Side-chain swaps in a minibinder against a cyanovirin-N domain protein

The target, a cyanovirin-N domain-containing protein from Dikarya: MQFNRLTLLIAAAALTGLSQAYVVQLYTGTECTGDSWERNVWDNTCAHEKGFQSFRMTTNGGSLQLMTIYSPQACAGVSTFQGCVTGVNSITLGQCFNAVNGAGGSNALSSYSSAAHCPN

The starting minibinder, 86 residues long: MKVEGLTIKFQEPGAEERMSKKLKKKLMRILKRIDREIKKVAKMPEPPPVFIAYFPEESDFFIIVDQDLPEPVQSVFRRVLAEEAQ

Predicted starting complex, target first:
């Protein structure tokens, strides 16, 4: 949650108590091949996962949510993918993306809402 | 940056050193509040991890919490962060 700005949109979401999540299918192989499993990622959280090399978003989240994917652990280190879940130039629902770090995969996903990174 | 009941990790190396004194003071205040509120609702076996994303171009930060923490702890983060964002 961004703290140096006050917007009516952020305040309204906080007052309703609604939290939004995007949903992804994660794959052990590149090109969305191999074993797979589903993960929801709530805004303002870090989701830890076993290794994956690709994904597709199956449900988009809120209008300001920025997806970030990381290697090798936790929501720090190398970003292997970043994109907005809705809006202009957003992640296309169902499209496969690789999320690799050289020969390695990814192990965490996060969401945070930023009008600066994800403008309408 | 140290808060007894939290494990704080900045997303990028050196981010804490690059933050202004004013911004670090605000972050510390919010994290100490979160720690106090968690202690009211849960006894954690380990200090829960909290990740800090610092955006220098916006002079701002985000607090990102481990999604798999118990619901009472998650509720503290949601409530405190919503109140502090006002």
């Amino acid at each position: 949650m961004q703290f140096n700005r006050l917007t009516l949109l952020i305040a309204a979401a906080a007052l309703t108590g609604l939290s939004q999540a995007y949903v992804v299918q994660l794959y052990t192989g590149t090109e969305c091949t191999g074993d797979s499993w589903e993960r929801n990622v709530w805004d303002n959280t870090c989701a830890h996962e076993k290794g994956f090399q690709s994904f597709r978003m199956t449900t988009n989240g809120g209008s300001l949510q920025l997806m970030t994917i990381y290697s090798p652990q936790a929501c720090a280190g190398v970003s292997t993918f970043q994109g907005c879940v809705t809006g202009v130039n957003s992640i296309t629902l169902g499209q496969c993306f690789n999320a690799v770090n050289g020969a390695g995969g990814s192990n965490a996903l996060s969401s945070y809402s930023s009008a600066a990174h994800c403008p309408n | 940056m140290k808060v007894e009941g939290l494990t704080i990790k900045f997303q990028e190396p050196g981010a804490e050193e690059r933050m202004s004194k004013k911004l670090k003071k605000k972050l510390m205040r919010i994290l100490k509040r979160i720690d106090r509120e968690i202690k009211k609702v849960a006894k954690m076996p380990e200090p829960p991890p909290v990740f800090i994303a610092y955006f220098p171009e916006e002079s701002d930060f985000f607090i990102i919490v481990d999604q798999d923490l118990p619901e009472p702890v998650q509720s503290v983060f949601r409530r405190v962060l919503a109140e502090e964002a006002q």

The site spans target strand residues from Arg39 to His48, along with Tyr70, Tyr112 and the loops around Cys75 and Ala116. The binder's third strand pairs with the backbone of target Asn44 and Cys46. All structures here are computed, and each verdict on binding is a prediction drawn from a modelled interface, not a measurement.

Round 1. Would Q67V be a gain or a loss for binding to the target?

Result: A large predicted loss. Binder Gln67, in the loop after the third strand, hydrogen-bonds to target Thr45 and the backbone of Asn40 and Trp42. Valine's short, nonpolar side chain cannot make these bonds, which may be why the variant finds no reliable pose. The start remains the best design so far.

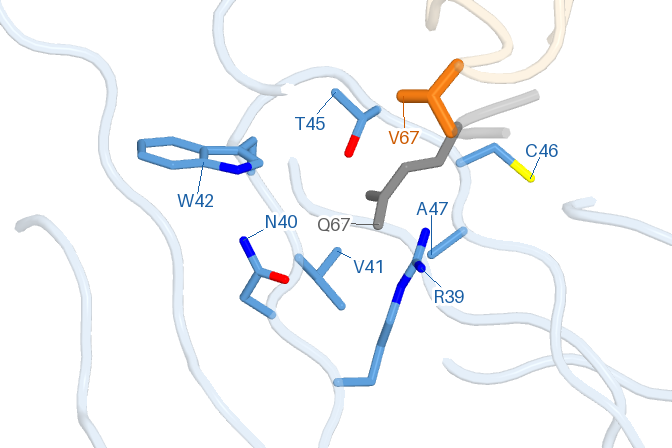
Q67V, with the old side chain gray, the new one orange, and target residues including Asn40, Trp42 and Thr45 blue. These views use one predicted model apiece and draw its polar contacts as dashes; the text goes by what most predictions agree on, which may be fewer bonds.

Round 2. Would ordering V65Y give me a better binder than I have now?

Result: Yes, a far better one, by prediction. Binder Val65 pairs with target Asn44 and Cys46 through its backbone. Tyrosine keeps that pairing and also lies against target Asn44 and Thr45, so its broad ring probably covers surface that valine cannot reach. V65Y is carried forward.

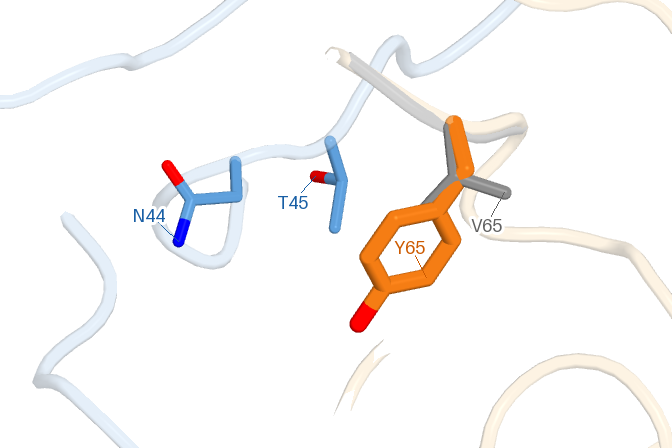
V65Y beside target Asn44 and Thr45.

Round 3. What is the expected effect of Y65I+R78E on binding?

Result: It is expected to diminish binding sharply. Binder Ile65 retains the strand pairing but gives up the packing against target Asn44 and Thr45, and binder Gln11 loses a hydrogen bond to target Tyr70. Position 78, in the binder's second helix, makes no lasting contact before or after. The missing ring is a plausible cause, though the charge reversal may contribute.

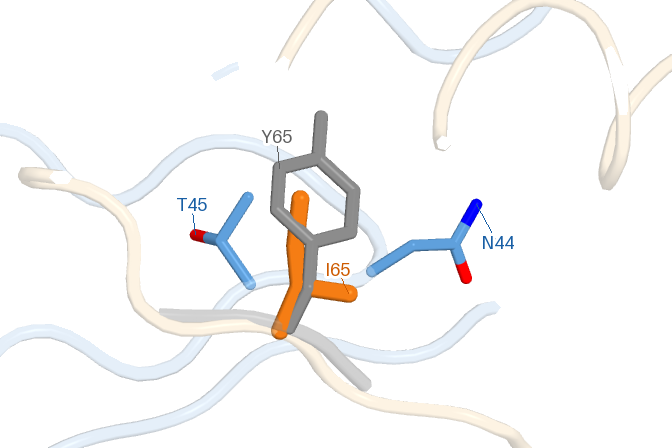
Y65I beside target Asn44 and Thr45.

Round 4. Claim: Q67V, now made alongside binder Tyr65, improves on the best design so far. Agree or disagree?

Result: Disagree; it is predicted to bind far worse. Valine keeps the backbone bond to target Cys46 but loses the hydrogen bonds to target Asn40, Trp42 and Thr45. The binder shifts, and its Asp68 loses a salt bridge to target Arg39.

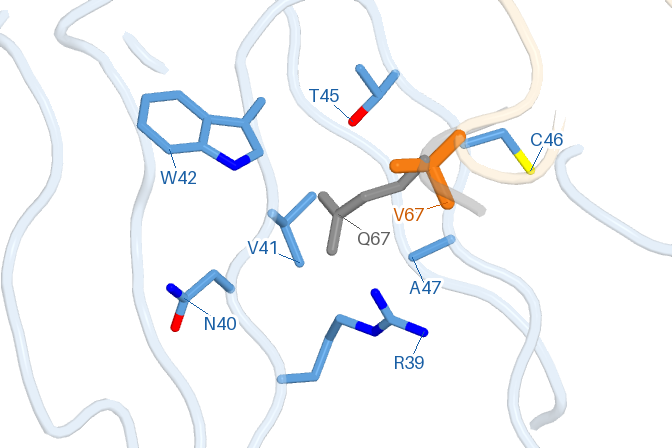
Q67V among target Arg39, Asn40, Trp42, Thr45 and Cys46.

Round 5. Does Y65H+D66L do anything to binding at all?

Result: Yes, it greatly weakens predicted binding. Beforehand, binder Tyr65 rests on target Asn44 and Thr45, while binder Asp66 only grazes target Cys46 and His48. The variant cannot be placed with confidence, so there are no new contacts to interpret, and neither swap can be blamed alone.

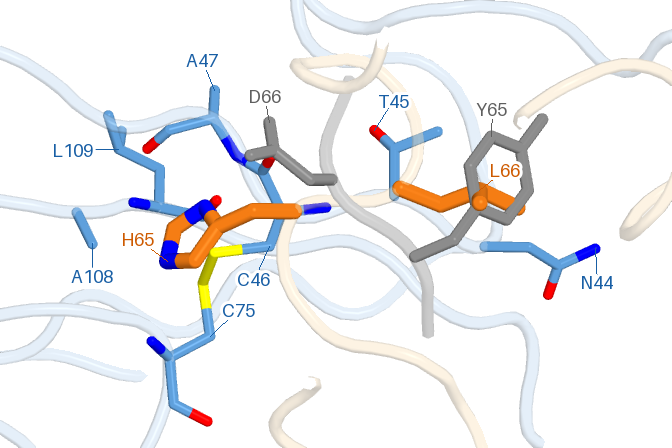
Y65H+D66L laid onto the earlier design's pose, near target Asn44, Thr45 and Cys46.

Round 6. Would Q67W be a gain or a loss?

Result: A large predicted loss. Glutamine fits against target Trp42, Thr45 and Ala47, whereas tryptophan yields no dependable pose. The rigid ring is probably unable to reproduce the hydrogen bonds of glutamine's slender amide.

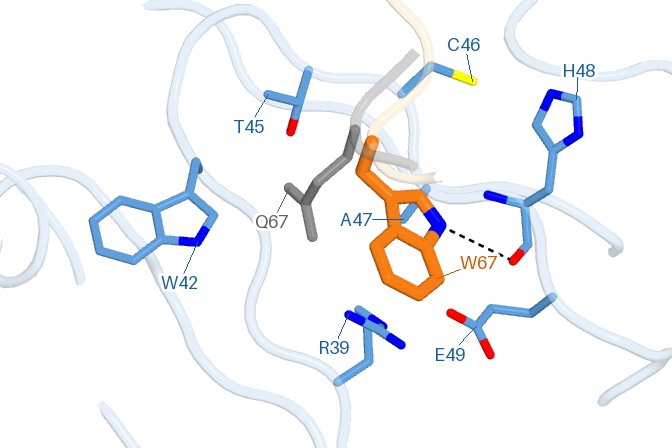
Q67W near target Trp42, Thr45 and Ala47.

Round 7. Would ordering F62T give me a better binder?

Result: No, an equivalent one is predicted. Binder Phe62, on the third strand, contacts target Tyr112, Ser113 and Ser114. Of these, threonine keeps only Tyr112, but it adds a hydrogen bond to target Asn44. A ring seems dispensable here, though with nothing gained, Phe62 stays.

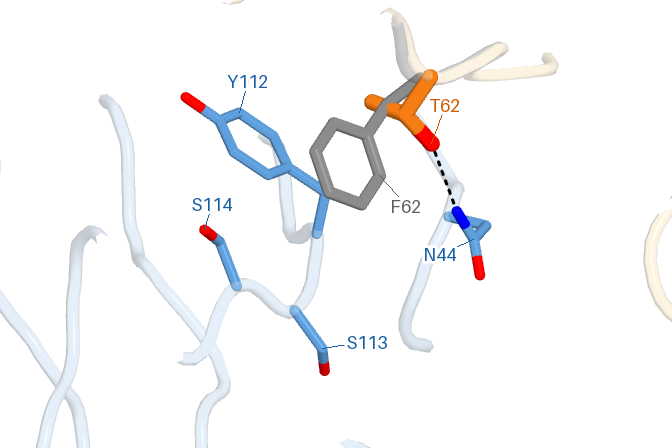
F62T with target Asn44, Tyr112, Ser113 and Ser114.

Round 8. What is the expected effect of D68N?

Result: It is expected to diminish binding greatly. Asp68, in the binder's loop, forms a salt bridge with target Arg39, while asparagine merely brushes target His48. The two side chains are nearly the same shape, which points to the negative charge as the useful feature.

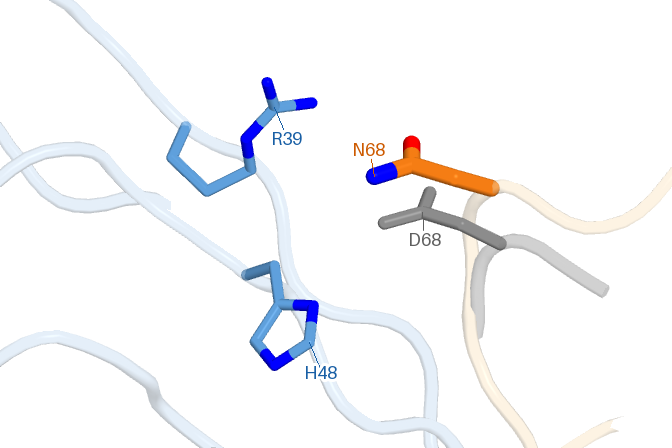
D68N with target Arg39 and His48.

Round 9. Claim: K9W+F62W beats the best design so far. Agree or disagree?

Result: Disagree; predicted binding is about equal. Lys9, on the binder's first strand, has no stable contact, whereas tryptophan reaches target Ala76. Binder Trp62 keeps target Tyr112 but loses Ser113 and Ser114, and binder Gln11 gains a backbone bond to target Gly77. These changes may cancel or each matter little. Neither swap is kept.

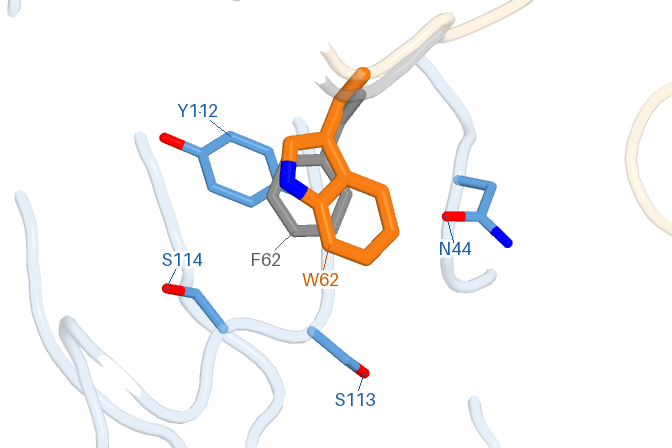
F62W with target Asn44, Tyr112, Ser113 and Ser114.

Round 10. Does K9S do anything to binding at all?

Result: Not really; it is predicted to be neutral. Neither lysine nor serine holds a contact with the target. The backbone bond from binder Gln11 to target Gly77 appears again without evident benefit, and binder Lys9 stays.

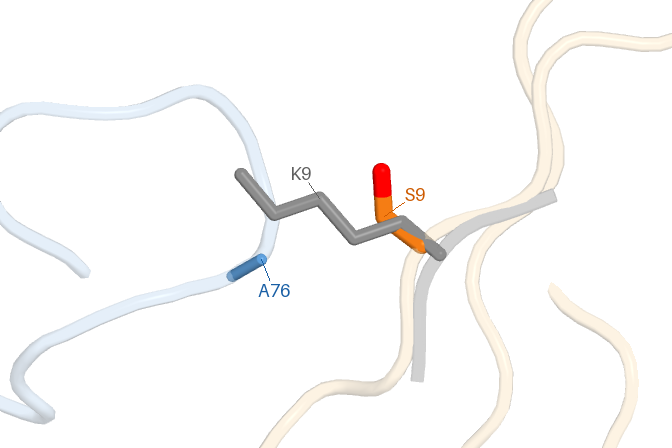
K9S near target Ala76.

Round 11. Would E58W+F62A be a gain or a loss?

Result: Neither, by prediction. Binder loop residue Glu58 touches target Ala116 and hydrogen-bonds to its backbone; tryptophan trades that bond for contact with target His117. Binder Ala62 keeps only target Tyr112, which loses contact with binder Ala53 and Ile64. Binder Gln11 meanwhile picks up target Ala76 and Gly77. Gains may offset losses, and the pair is set aside.

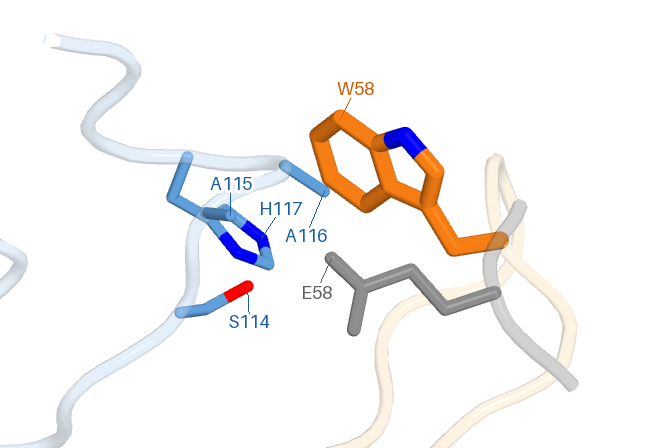
E58W by the target loop from Ser114 to His117.

Round 12. Would ordering E58M+D66V give me a better binder?

Result: No, a far worse one is predicted. Methionine cannot replace the hydrogen bond from binder Glu58 to target Ala116, and valine puts a nonpolar branch where binder Asp66 skims target Cys46 and His48. No trustworthy pose emerges. Round 5 also made position 66 nonpolar, which casts suspicion on that change, but neither round isolates it.

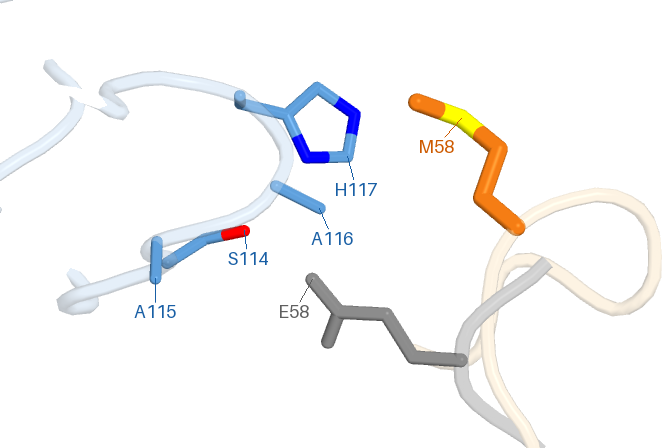
E58M laid onto the earlier design's pose, by target Ser114 to His117.

Round 13. What is the expected effect of D68L?

Result: It is expected to diminish binding. Like asparagine, leucine forfeits the salt bridge to target Arg39 and makes only glancing contact with target His48, again suggesting that charge matters. The contacts do not explain why leucine costs less.

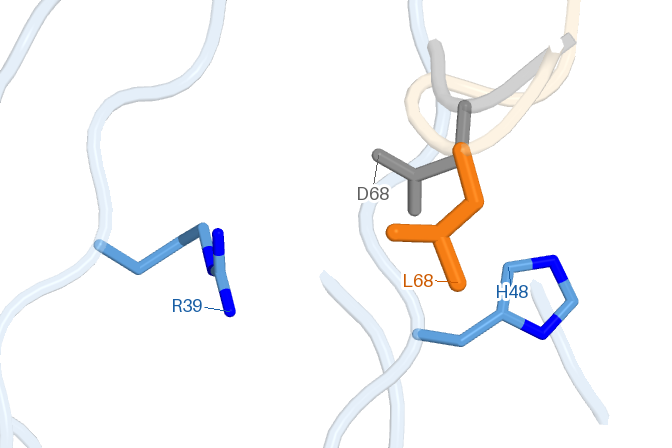
D68L with target Arg39 and His48.

Round 14. Claim: F62D improves on the best design so far. Agree or disagree?

Result: Disagree; it is predicted to bind worse. Aspartate hydrogen-bonds to target Asn44 but loses phenylalanine's contacts with target Tyr112, Ser113 and Ser114. Threonine, tryptophan and alanine all keep Tyr112, so the cost may come from losing that contact or from placing a charge here.

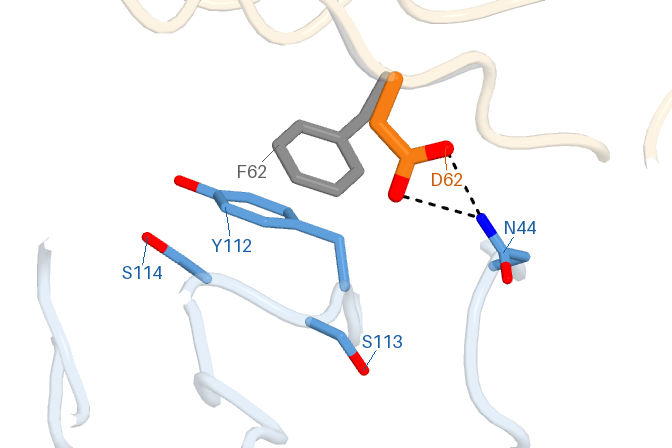
F62D with target Asn44, Tyr112, Ser113 and Ser114.

Round 15. Does Q67F do anything to binding at all?

Result: Yes, it severely weakens modelled binding. Phenylalanine leans on target Arg39 and Trp42 and preserves the backbone bond to target Cys46. However, glutamine's side-chain hydrogen bonds vanish, as does the salt bridge from binder Asp68. Aromatic packing appears a poor substitute for this polar network.

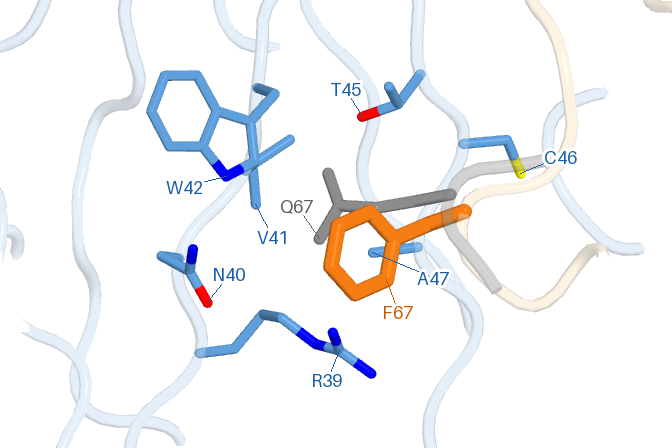
Q67F among target Arg39, Asn40, Trp42 and Thr45.

Round 16. Would F51Y+L81K be a gain or a loss?

Result: A predicted gain. Phe51, on the binder's second strand, sits against target Cys46, Ala74 and Cys75. Tyrosine retains these and adds packing and a hydrogen bond with target His48, presumably through its hydroxyl. In the binder's second helix, Lys81 reaches target Asn44, where leucine had no regular contact. Binder Asp66 also settles against target His48, and binder Gln11 bonds to the backbone of target Gly77. The credit cannot be divided, and both swaps are carried forward.

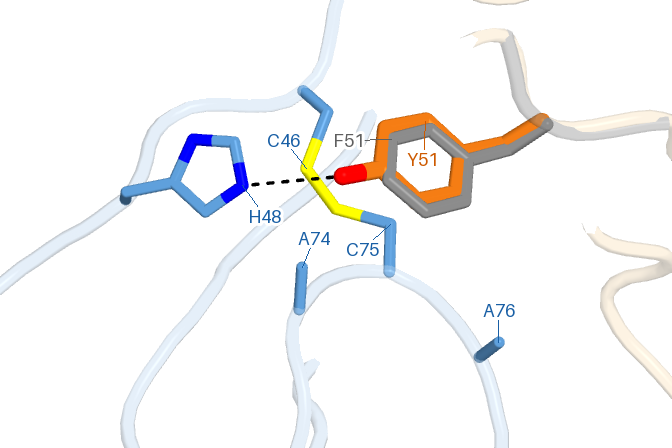
F51Y with target Cys46, His48, Ala74 and Cys75.

Round 17. Would ordering F55H give me a better binder than I have now?

Result: Yes, a better one is predicted. Phe55, on the binder's second strand, touches target Ala116 and His117. Histidine keeps only His117, and binder Phe62 loses target Ser113. A smaller, more polar ring may suit this loop, but the contacts do not account for the gain. F55H is carried forward.

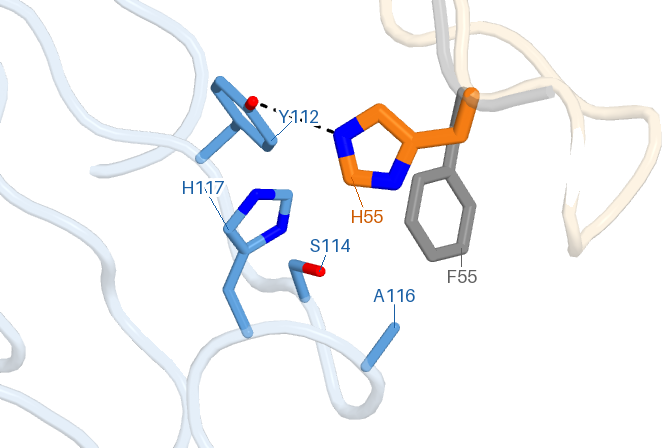
F55H with target Tyr112, Ser114, Ala116 and His117.

Round 18. What is the expected effect of F10Y?

Result: It is expected to have essentially no effect. At this position on the binder's first strand, either ring scarcely meets target Ala76, so the added hydroxyl seems to find no partner. The swap is not kept.

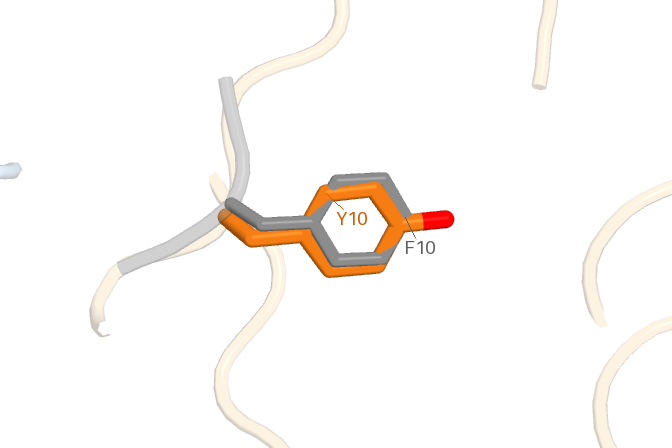
F10Y, with no target residue close enough to be drawn.

The best design overall carries F51Y+F55H+V65Y+L81K and is predicted to bind far better than the start. Its sequence: MKVEGLTIKFQEPGAEERMSKKLKKKLMRILKRIDREIKKVAKMPEPPPVYIAYHPEESDFFIIYDQDLPEPVQSVFRRVKAEEAQ

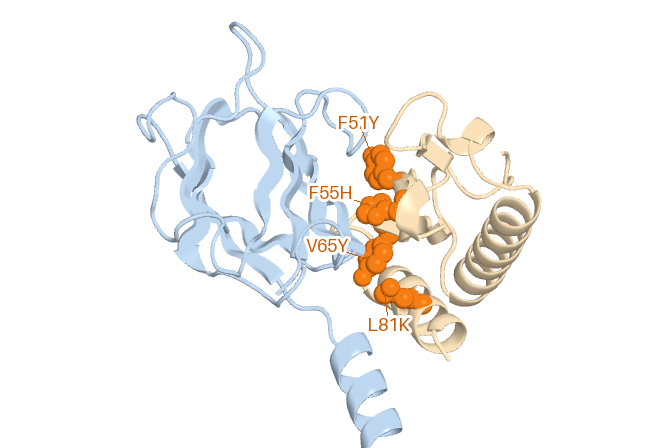
The final complex, with the target pale blue, the binder pale orange, and side chains that differ from the start as orange spheres.

Against this target, the predictions favor a binder strand paired with target Asn44 and Cys46, with binder Ile64 packed alongside and tyrosine at 65 in preference to valine or isoleucine. In the following loop they favor glutamine at 67, for hydrogen bonds to target Asn40, Trp42 and Thr45, and negatively charged aspartate at 68, facing target Arg39. Around this core, they favor binder His55 and the pair Tyr51 and Lys81.

Binder positions 9, 10 and 62 look more tolerant, although every tolerated residue at 62 still touches target Tyr112. The predictions argue against nonpolar or aromatic side chains at 67, uncharged ones at 68 and aspartate at 62. Less certainly, they also discourage a nonpolar replacement for binder Asp66.